# Editing a minibinder against a RusA family endonuclease

Target, a RusA family crossover junction endodeoxyribonuclease: MIEFTIPLRPVTKKNHQQIRVNGKTGKRYIAQSEAYREYEQQCELLIPAEYKQRIDRPVNVKAVYYMPQARRVDLTNLNSALHDVLVKAEVLKDDSSLSPRIVVGTDGSRVEVDRDNPRTEVEITEAGE

Starting binder, 70 residues: QKKKPPKLTKEQFEKLMAKGPEGYKAISRYNSLYLAALDDDDDDDDDYDNVDDYNKQSSQLIKELKKLLQ

A model of the two together, with the target as the first chain:
Amino acid sequence: MIEFTIPLRPVTKKNHQQIRVNGKTGKRYIAQSEAYREYEQQCELLIPAEYKQRIDRPVNVKAVYYMPQARRVDLTNLNSALHDVLVKAEVLKDDSSLSPRIVVGTDGSRVEVDRDNPRTEVEITEAGE
Amino acid sequence: QKKKPPKLTKEQFEKLMAKGPEGYKAISRYNSLYLAALDDDDDDDDDYDNVDDYNKQSSQLIKELKKLLQ
């Protein structure tokens, strides 16, 4: 069992529709979410090395996302972003389509609000426990 | 015009987390200010739209970070 806190505002990989792009050398929408890239880089830095175990067995990933404000957010999109970060940070082994599925559940995951302390509290347990 | 706080290193994150709740809150506040300076934050109903107010808060955070990291 691994348990840690990511003291960063939860983000998604959701693309912005870059309607304000004027096309040529201007702001292309594919310039996408800097917020996600920063989140990913910071998670790689702040996750302790002892948790970078490249887990290759089925796990449940419980994540409680504390958002900075009360607004509707899709839990599935938050989970997708977190799971990709966990793979990138080497907490989980790469879950490519050629590998056995690693994250088999997200039981207990939910969205909360904490304006003063946005964060994600993560708990990874082996499936079947 | 927004003066972002400097990027934190891995060692600085580790020192802040070792301070316990105060350190974690400082990281979260740093993150909020850092993201607020980016142009594509898609849920920014935050209080950081005023540049003078942002720079005041960023300067206060930098002082707090120096205190926690010394």
């Amino acid at each position: 069992m691994i348990e840690f806190t990511i003291p960063l505002r939860p983000v998604t990989k959701k693309n912005h529709q870059q309607i304000r792009v004027n096309g040529k050398t201007g702001k292309r929408y594919i310039a996408q979410s800097e917020a996600y890239r920063e989140y990913e880089q910071q998670c790689e830095l702040l996750i302790p090395a002892e948790y970078k175990q490249r887990i290759d067995r089925p796990v449940n990933v419980k994540a409680v996302y504390y958002m900075p404000q009360a607004r509707r957010v899709d839990l599935t999109n938050l989970n997708s972003a977190l799971h990709d970060v966990l793979v990138k940070a080497e907490v989980l082994k790469d879950d490519s389509s050629l590998s056995p599925r690693i994250v088999v559940g997200t039981d207990g995951s939910r969205v909360e609000v904490d304006r003063d302390n946005p964060r994600t509290e993560v708990e990874i347990t082996e499936a079947g426990e | 015009q927004k003066k972002k706080p400097p990027k934190l290193t891995k060692e600085q994150f580790e020192k802040l987390m070792a301070k316990g709740p105060e350190g974690y809150k400082a990281i979260s506040r740093y993150n909020s200010l850092y993201l607020a300076a980016l142009d594509d934050d898609d849920d920014d109903d935050d209080d950081y739209d005023n540049v003078d107010d942002y720079n005041k808060q960023s300067s206060q955070l930098i002082k707090e970070l120096k205190k926690l990291l010394q």

The binder met its site with two helices and their flanking loops. Helix 1 lay against target Gln42, Leu45 and Leu46. Helix 2 ran across target Thr5, Pro7, Leu8 and Arg9, also reaching Pro118, Ala35 and Glu38. An acidic binder loop followed, near target Ser33, Glu34, Arg9 and Arg71.

Nothing was measured in a lab: the structures and the effect of each edit were computed predictions. Each round started from the best design so far.

## Helix 2 and the acidic loop

Round 1 changed binder tyrosine 24 to isoleucine and lysine 25 to arginine. Tyr24 had rested on target Thr5 and Pro7, while Lys25 only grazed target Asp116 and Asn117. The pair probably left the binder holding the target less tightly, and was dropped. The variant could not be placed reliably, so its contacts were unknown. Aromatic rings often stack well on proline, which made the loss of Tyr24 a plausible cause, but neither edit was tested alone.

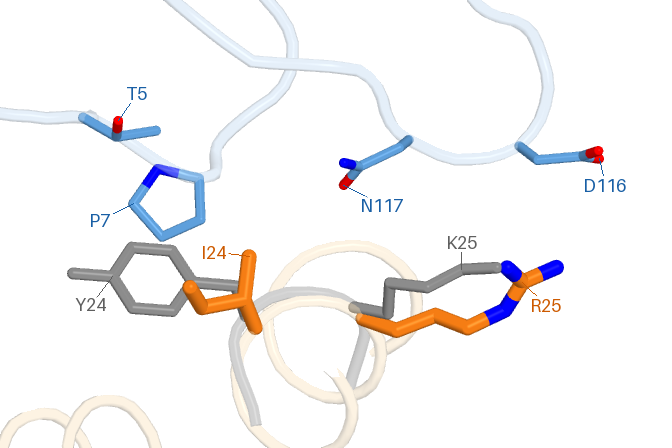
Tyrosine 24 to isoleucine and lysine 25 to arginine, overlaid on the earlier pose, with old side chains gray, new ones orange, and target Thr5, Pro7, Asp116 and Asn117 blue. Dashes in these pictures mark polar contacts in a single prediction; a bond that most other predictions lack is treated as absent in the text.

Round 2 changed binder aspartate 40 to proline. Asp40 had touched target Ser33 and Glu34 and hydrogen bonded to the Glu34 backbone, despite their like charges. Predicted binding after this edit was worse than that of the best design so far, and no trustworthy pose emerged. Proline removed the repulsion, but its side chain could not make the hydrogen bond, which may have mattered more. It may also have constrained the loop.

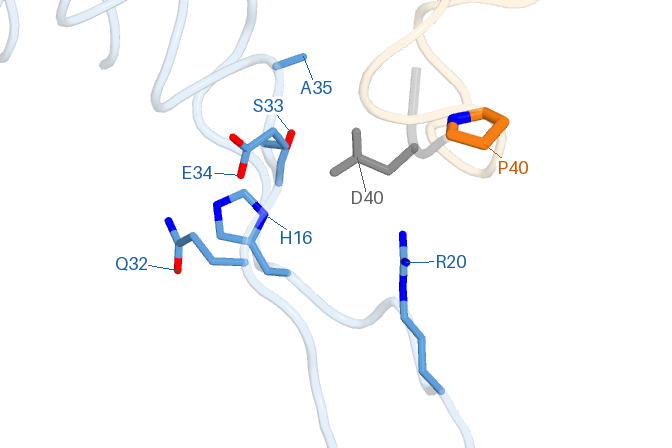
Aspartate 40 to proline, near target Ser33, Glu34 and Ala35.

## Helix 1 and the leucine patch

Round 3 changed binder phenylalanine 13 to methionine. The ring had covered target Gln42, Leu45 and Leu46. Given this edit, the variant was expected to roughly equal the best design so far in binding, and it was not adopted. Of those residues Met13 reached only Leu46, and binder Asn31 lost its hydrogen bond to target Gln42. A flexible hydrophobic side chain apparently covered enough of the patch.

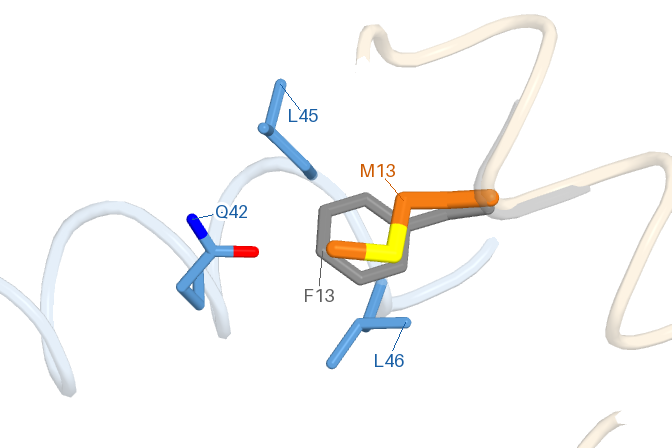
Phenylalanine 13 to methionine, with target Gln42, Leu45 and Leu46.

Round 4 changed the same phenylalanine 13 to lysine, over the same patch. The lysine variant was predicted to bind the target worse, and its placement was uncertain. Lysine is long and flexible like methionine, so the likely problem was putting a charge against the target's leucines.

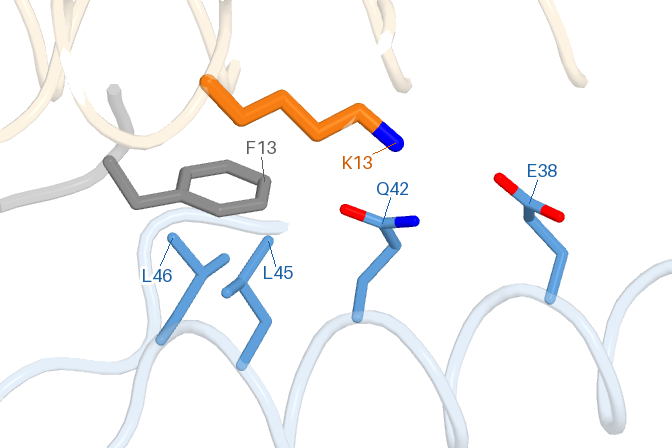
Phenylalanine 13 to lysine, with target Glu38, Gln42, Leu45 and Leu46.

Round 5 replaced that ring again, changing phenylalanine 13 to isoleucine. This probably left the binder holding on about as tightly, so Phe13 stayed. Ile13 touched target Leu45 and Leu46, and the pose shifted. Binder Lys7, Met17 and Lys25 gained contacts with target Gln41, Pro7 and Asn117, respectively, while binder Asn31 and Leu35 lost theirs with target Arg9. Position 13 seemed to need hydrophobic character more than a ring.

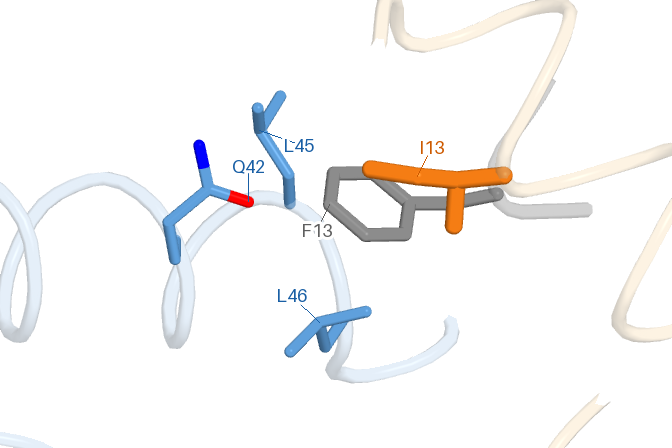
Phenylalanine 13 to isoleucine, with target Gln42, Leu45 and Leu46.

## From helix 2 to the target's arginines

Round 6 changed binder serine 28 to valine and aspartate 40 to leucine. Both had hydrogen bonded to the target backbone, Ser28 at Pro118 and Asp40 at Glu34. Computed binding was worse than that of the best design so far, still the starting sequence. There was no dependable pose to inspect. Each edit removed a polar group suited to exposed backbone, so either or both could have been responsible.

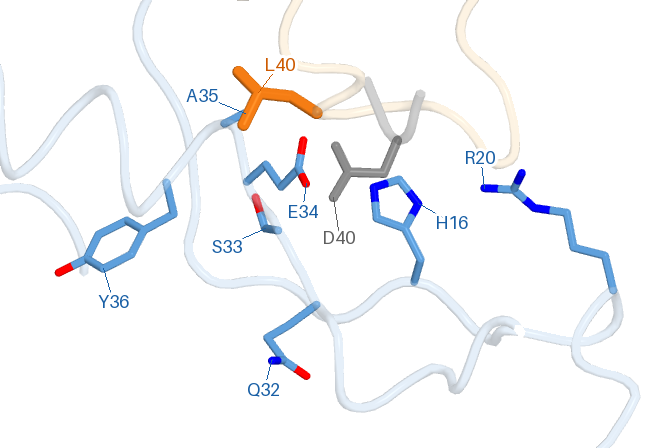
Aspartate 40 to leucine, overlaid on the earlier pose near target Ser33, Glu34 and Ala35.

Round 7 changed binder tyrosine 34 to leucine and aspartate 43 to glutamate. Tyr34 had leaned on target Glu38, and Asp43 had brushed target Arg9, Gln69 and Arg71. With these edits, the variant was expected to surpass the best design so far in binding, and both were carried forward. Leu34 kept the Glu38 contact, Glu43 formed a salt bridge with Arg71, and binder Asp45 formed one with Arg9. Binder Asn31 lost its bond to target Gln42. The new charge pairs offered a tempting explanation, but this round could not separate the edits.

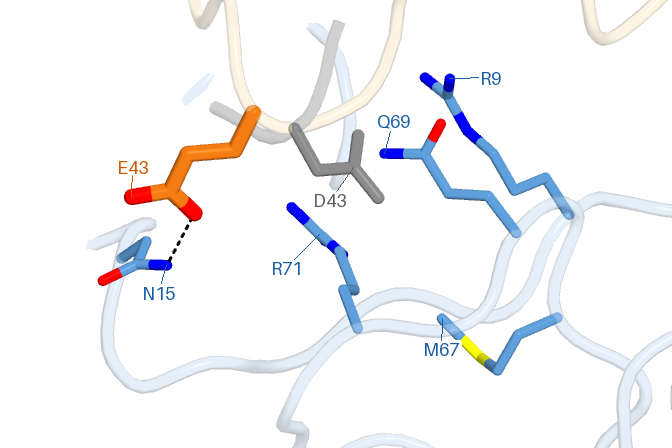
Aspartate 43 to glutamate, near target Arg9, Gln69 and Arg71.

Round 8 changed binder glutamate 43, the partner of target Arg71, back to aspartate. This variant was modelled to bind about as well, so Glu43 stayed. Asp43 also paired with Arg71, although the bridge from binder Asp45 to target Arg9 disappeared. Because only Leu34 distinguished this variant from the start, it probably accounted for most of the previous gain. Its own contact did not explain why.

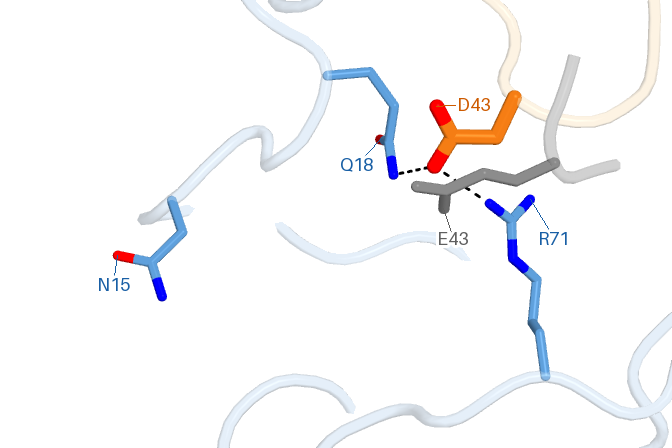
Glutamate 43 to aspartate, with target Asn15, Gln18 and Arg71.

Round 9 changed binder lysine 7 to phenylalanine and glutamate 43 to valine. The old residues had formed salt bridges with target Glu38 and Arg71, respectively. The edits probably left the binder holding the target far less tightly, and were discarded. Phe7 lay against target Gln41 and Val43 against target Arg9. Both bridges vanished, as did binder Asp45's, while binder Asn31 and Asp40 gained contacts with target Gln42 and Ala35. Hydrophobic side chains may have suited these polar surfaces poorly, though neither edit could be singled out.

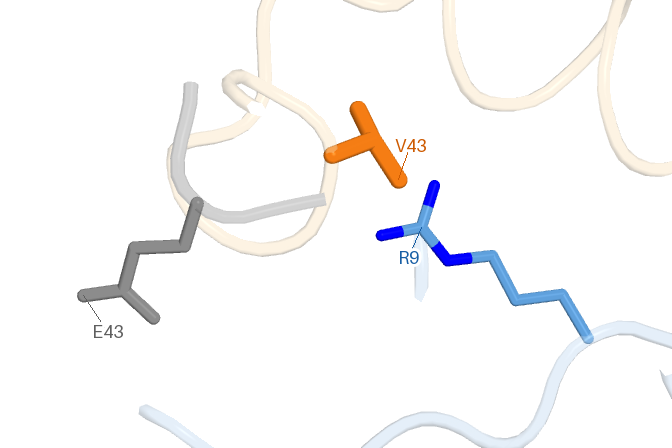
Glutamate 43 to valine beside target Arg9, with the old binder overlaid on the new pose.

Round 10 changed only binder glutamate 43 to threonine, again replacing the partner of target Arg71. Predicted binding afterward was better than that of the best design so far, and Thr43 was kept. It made no consistent contact with the target, and binder Asp45 lost its bridge to target Arg9, so the contacts did not explain the gain. The Arg71 bridge was evidently dispensable, suggesting that round 9 had suffered from the edit at position 7 or from valine itself.

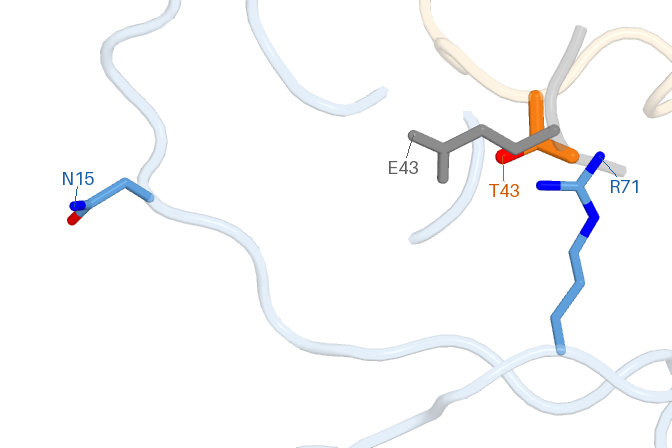
Glutamate 43 to threonine, with target Asn15 and Arg71.

## Helix 1 at target Leu45 and Leu46

Round 11 changed binder lysine 10 to glutamate and phenylalanine 13 to leucine. Lys10 had lain along target Leu45, and Phe13 across target Gln42, Leu45 and Leu46. Given these edits, the variant was expected to fall far short of the best design so far in binding. The leucine contacts survived, but Leu13 missed Gln42. Since methionine and isoleucine had lost that contact harmlessly in an earlier background, the charge reversal was the likelier cause, though it was not isolated.

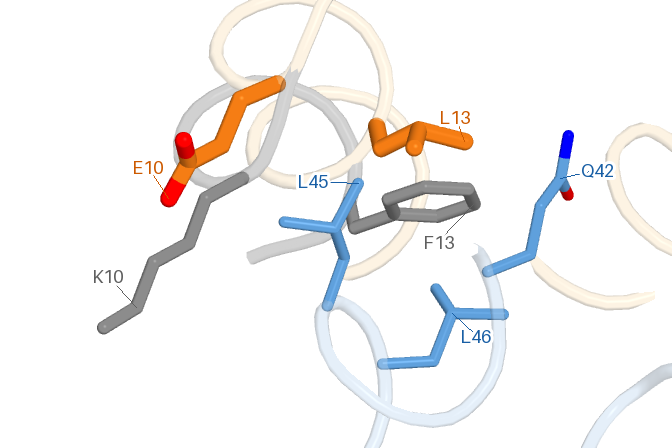
Lysine 10 to glutamate and phenylalanine 13 to leucine, with target Gln42, Leu45 and Leu46.

Round 12 changed binder methionine 17, which sat against target Leu46, to leucine. The leucine variant was predicted to bind far worse. Leu17 still touched Leu46, binder Ile27 joined it there, and binder Asn31 regained its bond to target Gln42. The added contacts gave no clear reason for the drop. Perhaps branched leucine fitted the space less well than pliable methionine.

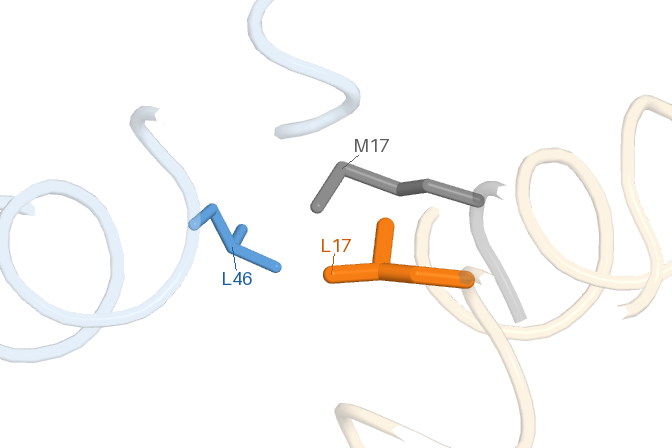
Methionine 17 to leucine, beside target Leu46.

## Helix 2 between the target's prolines

Round 13 changed binder serine 28 to tryptophan. Ser28 had hydrogen bonded to the backbone of target Pro118 and, through its own backbone, to that of target Pro7. The edit probably left the binder gripping the target much more weakly. Trp28 rested on target Asp116 and Pro118 without either bond. Binder Asn31 and Leu35 lost their contacts with target Arg9, and binder Asp47 lost a salt bridge to target Arg115. Binder Lys10 also approached the like charge of target Lys52. The bulky ring likely kept helix 2 from seating closely.

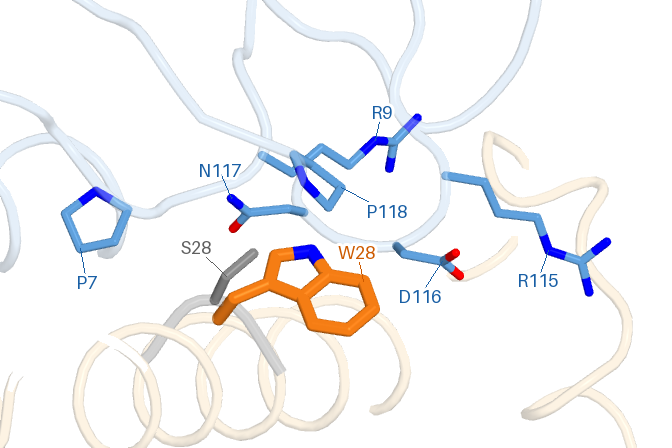
Serine 28 to tryptophan, among target Pro7, Arg9, Asp116 and Pro118.

## The binder's lysines along the target helix

Round 14 changed binder lysine 7 to histidine and aspartate 39 to serine. In this background Lys7 only skimmed target Gln41, and Asp39 had no lasting partner. Modelled binding after the edits was far worse than that of the best design so far, with no reliable pose. The sparse old contacts did not account for this. Lys7 had also been replaced in round 9, hinting that its charge mattered, but it was never edited alone.

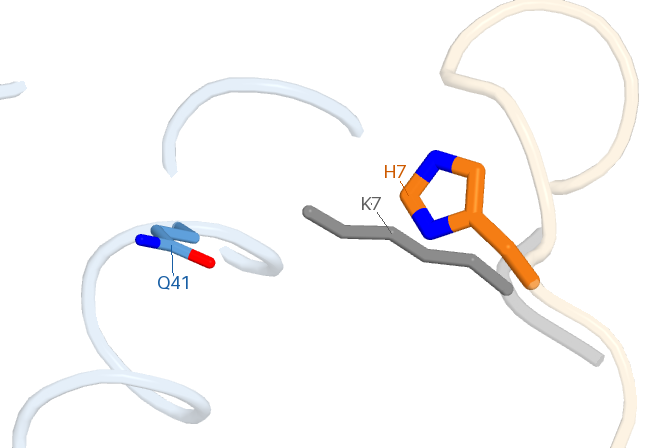
Lysine 7 to histidine, overlaid on the earlier pose beside target Gln41.

Round 15 changed binder lysine 10, which lay along target Leu45, to leucine. With this edit, the variant was expected to fall well short of the best design so far in binding. Leu10 kept the contact, and binder Ile27 gained one with target Leu46, leaving the large drop unexplained by contacts. Taken with round 11, it suggested that lysine supplied something beyond hydrophobic contact, possibly its positive charge.

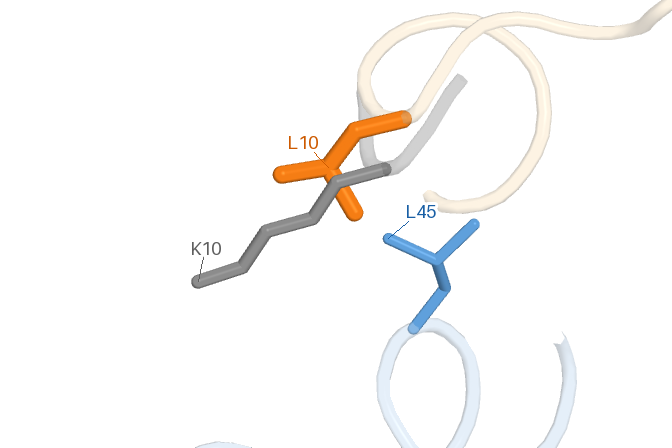
Lysine 10 to leucine, beside target Leu45.

## Helix 2 at target Leu8 and Arg9

Round 16 changed binder asparagine 31 to serine. Asn31 had touched target Leu8 and hydrogen bonded to the backbone of target Arg9. The serine variant was predicted to bind better, and the edit was kept. Ser31 preserved both interactions. Making them with a smaller side chain may have let the helix settle more comfortably, although the contacts alone did not show this.

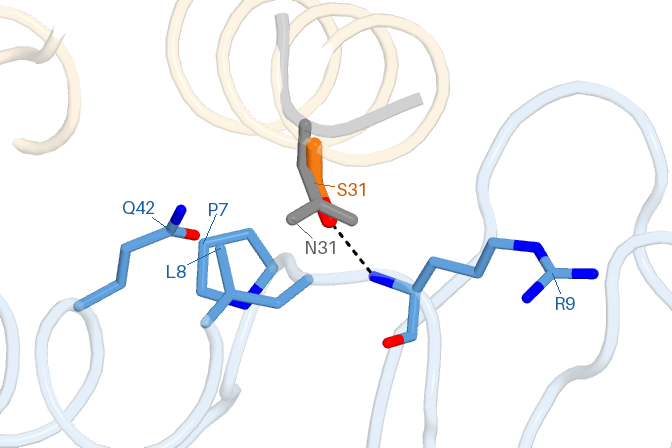
Asparagine 31 to serine, with target Pro7, Leu8, Arg9 and Gln42.

## The whole interface

The best design overall was: QKKKPPKLTKEQFEKLMAKGPEGYKAISRYSSLLLAALDDDDTDDDDYDNVDDYNKQSSQLIKELKKLLQ

It carried asparagine 31 to serine, tyrosine 34 to leucine and aspartate 43 to threonine. It was predicted to bind far better than the start, with a confidently modelled interface.

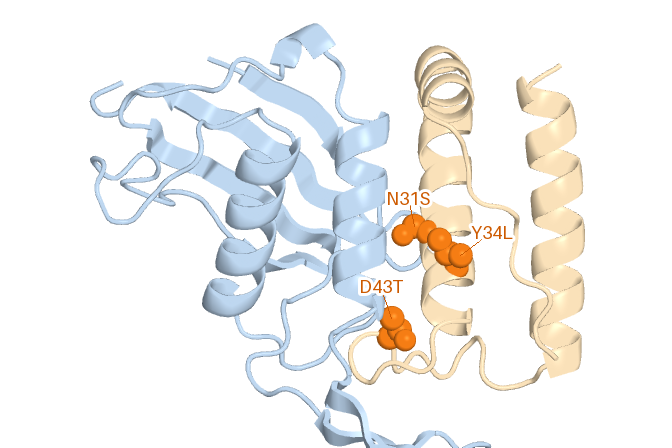
The final complex, with the target pale blue, the binder pale orange and side chains that differ from the start as orange spheres.

Over target Leu45 and Leu46, the predictions favored a hydrophobic binder residue at position 13, where phenylalanine, methionine and isoleucine were comparable, flanked by Lys10 and Met17. Along the target loop from Pro7 to Arg9, they favored small polar residues at binder positions 28 and 31 that could bond to target backbone. Leucine was preferred to tyrosine at binder position 34, and threonine to glutamate at 43, for reasons the contacts left open.

Binder Asp40, bonded to target Ser33 and the backbone of Glu34 and Ala35, looked worth preserving. So did binder Tyr24 on target Pro7 and binder Lys7 opposite target Glu38, although the evidence for those two came only from paired edits.

The predictions argued against lysine at binder position 13, bulk at 28, proline at 40, and leucine at 10 or 17, even though both of those positions faced leucines on the target.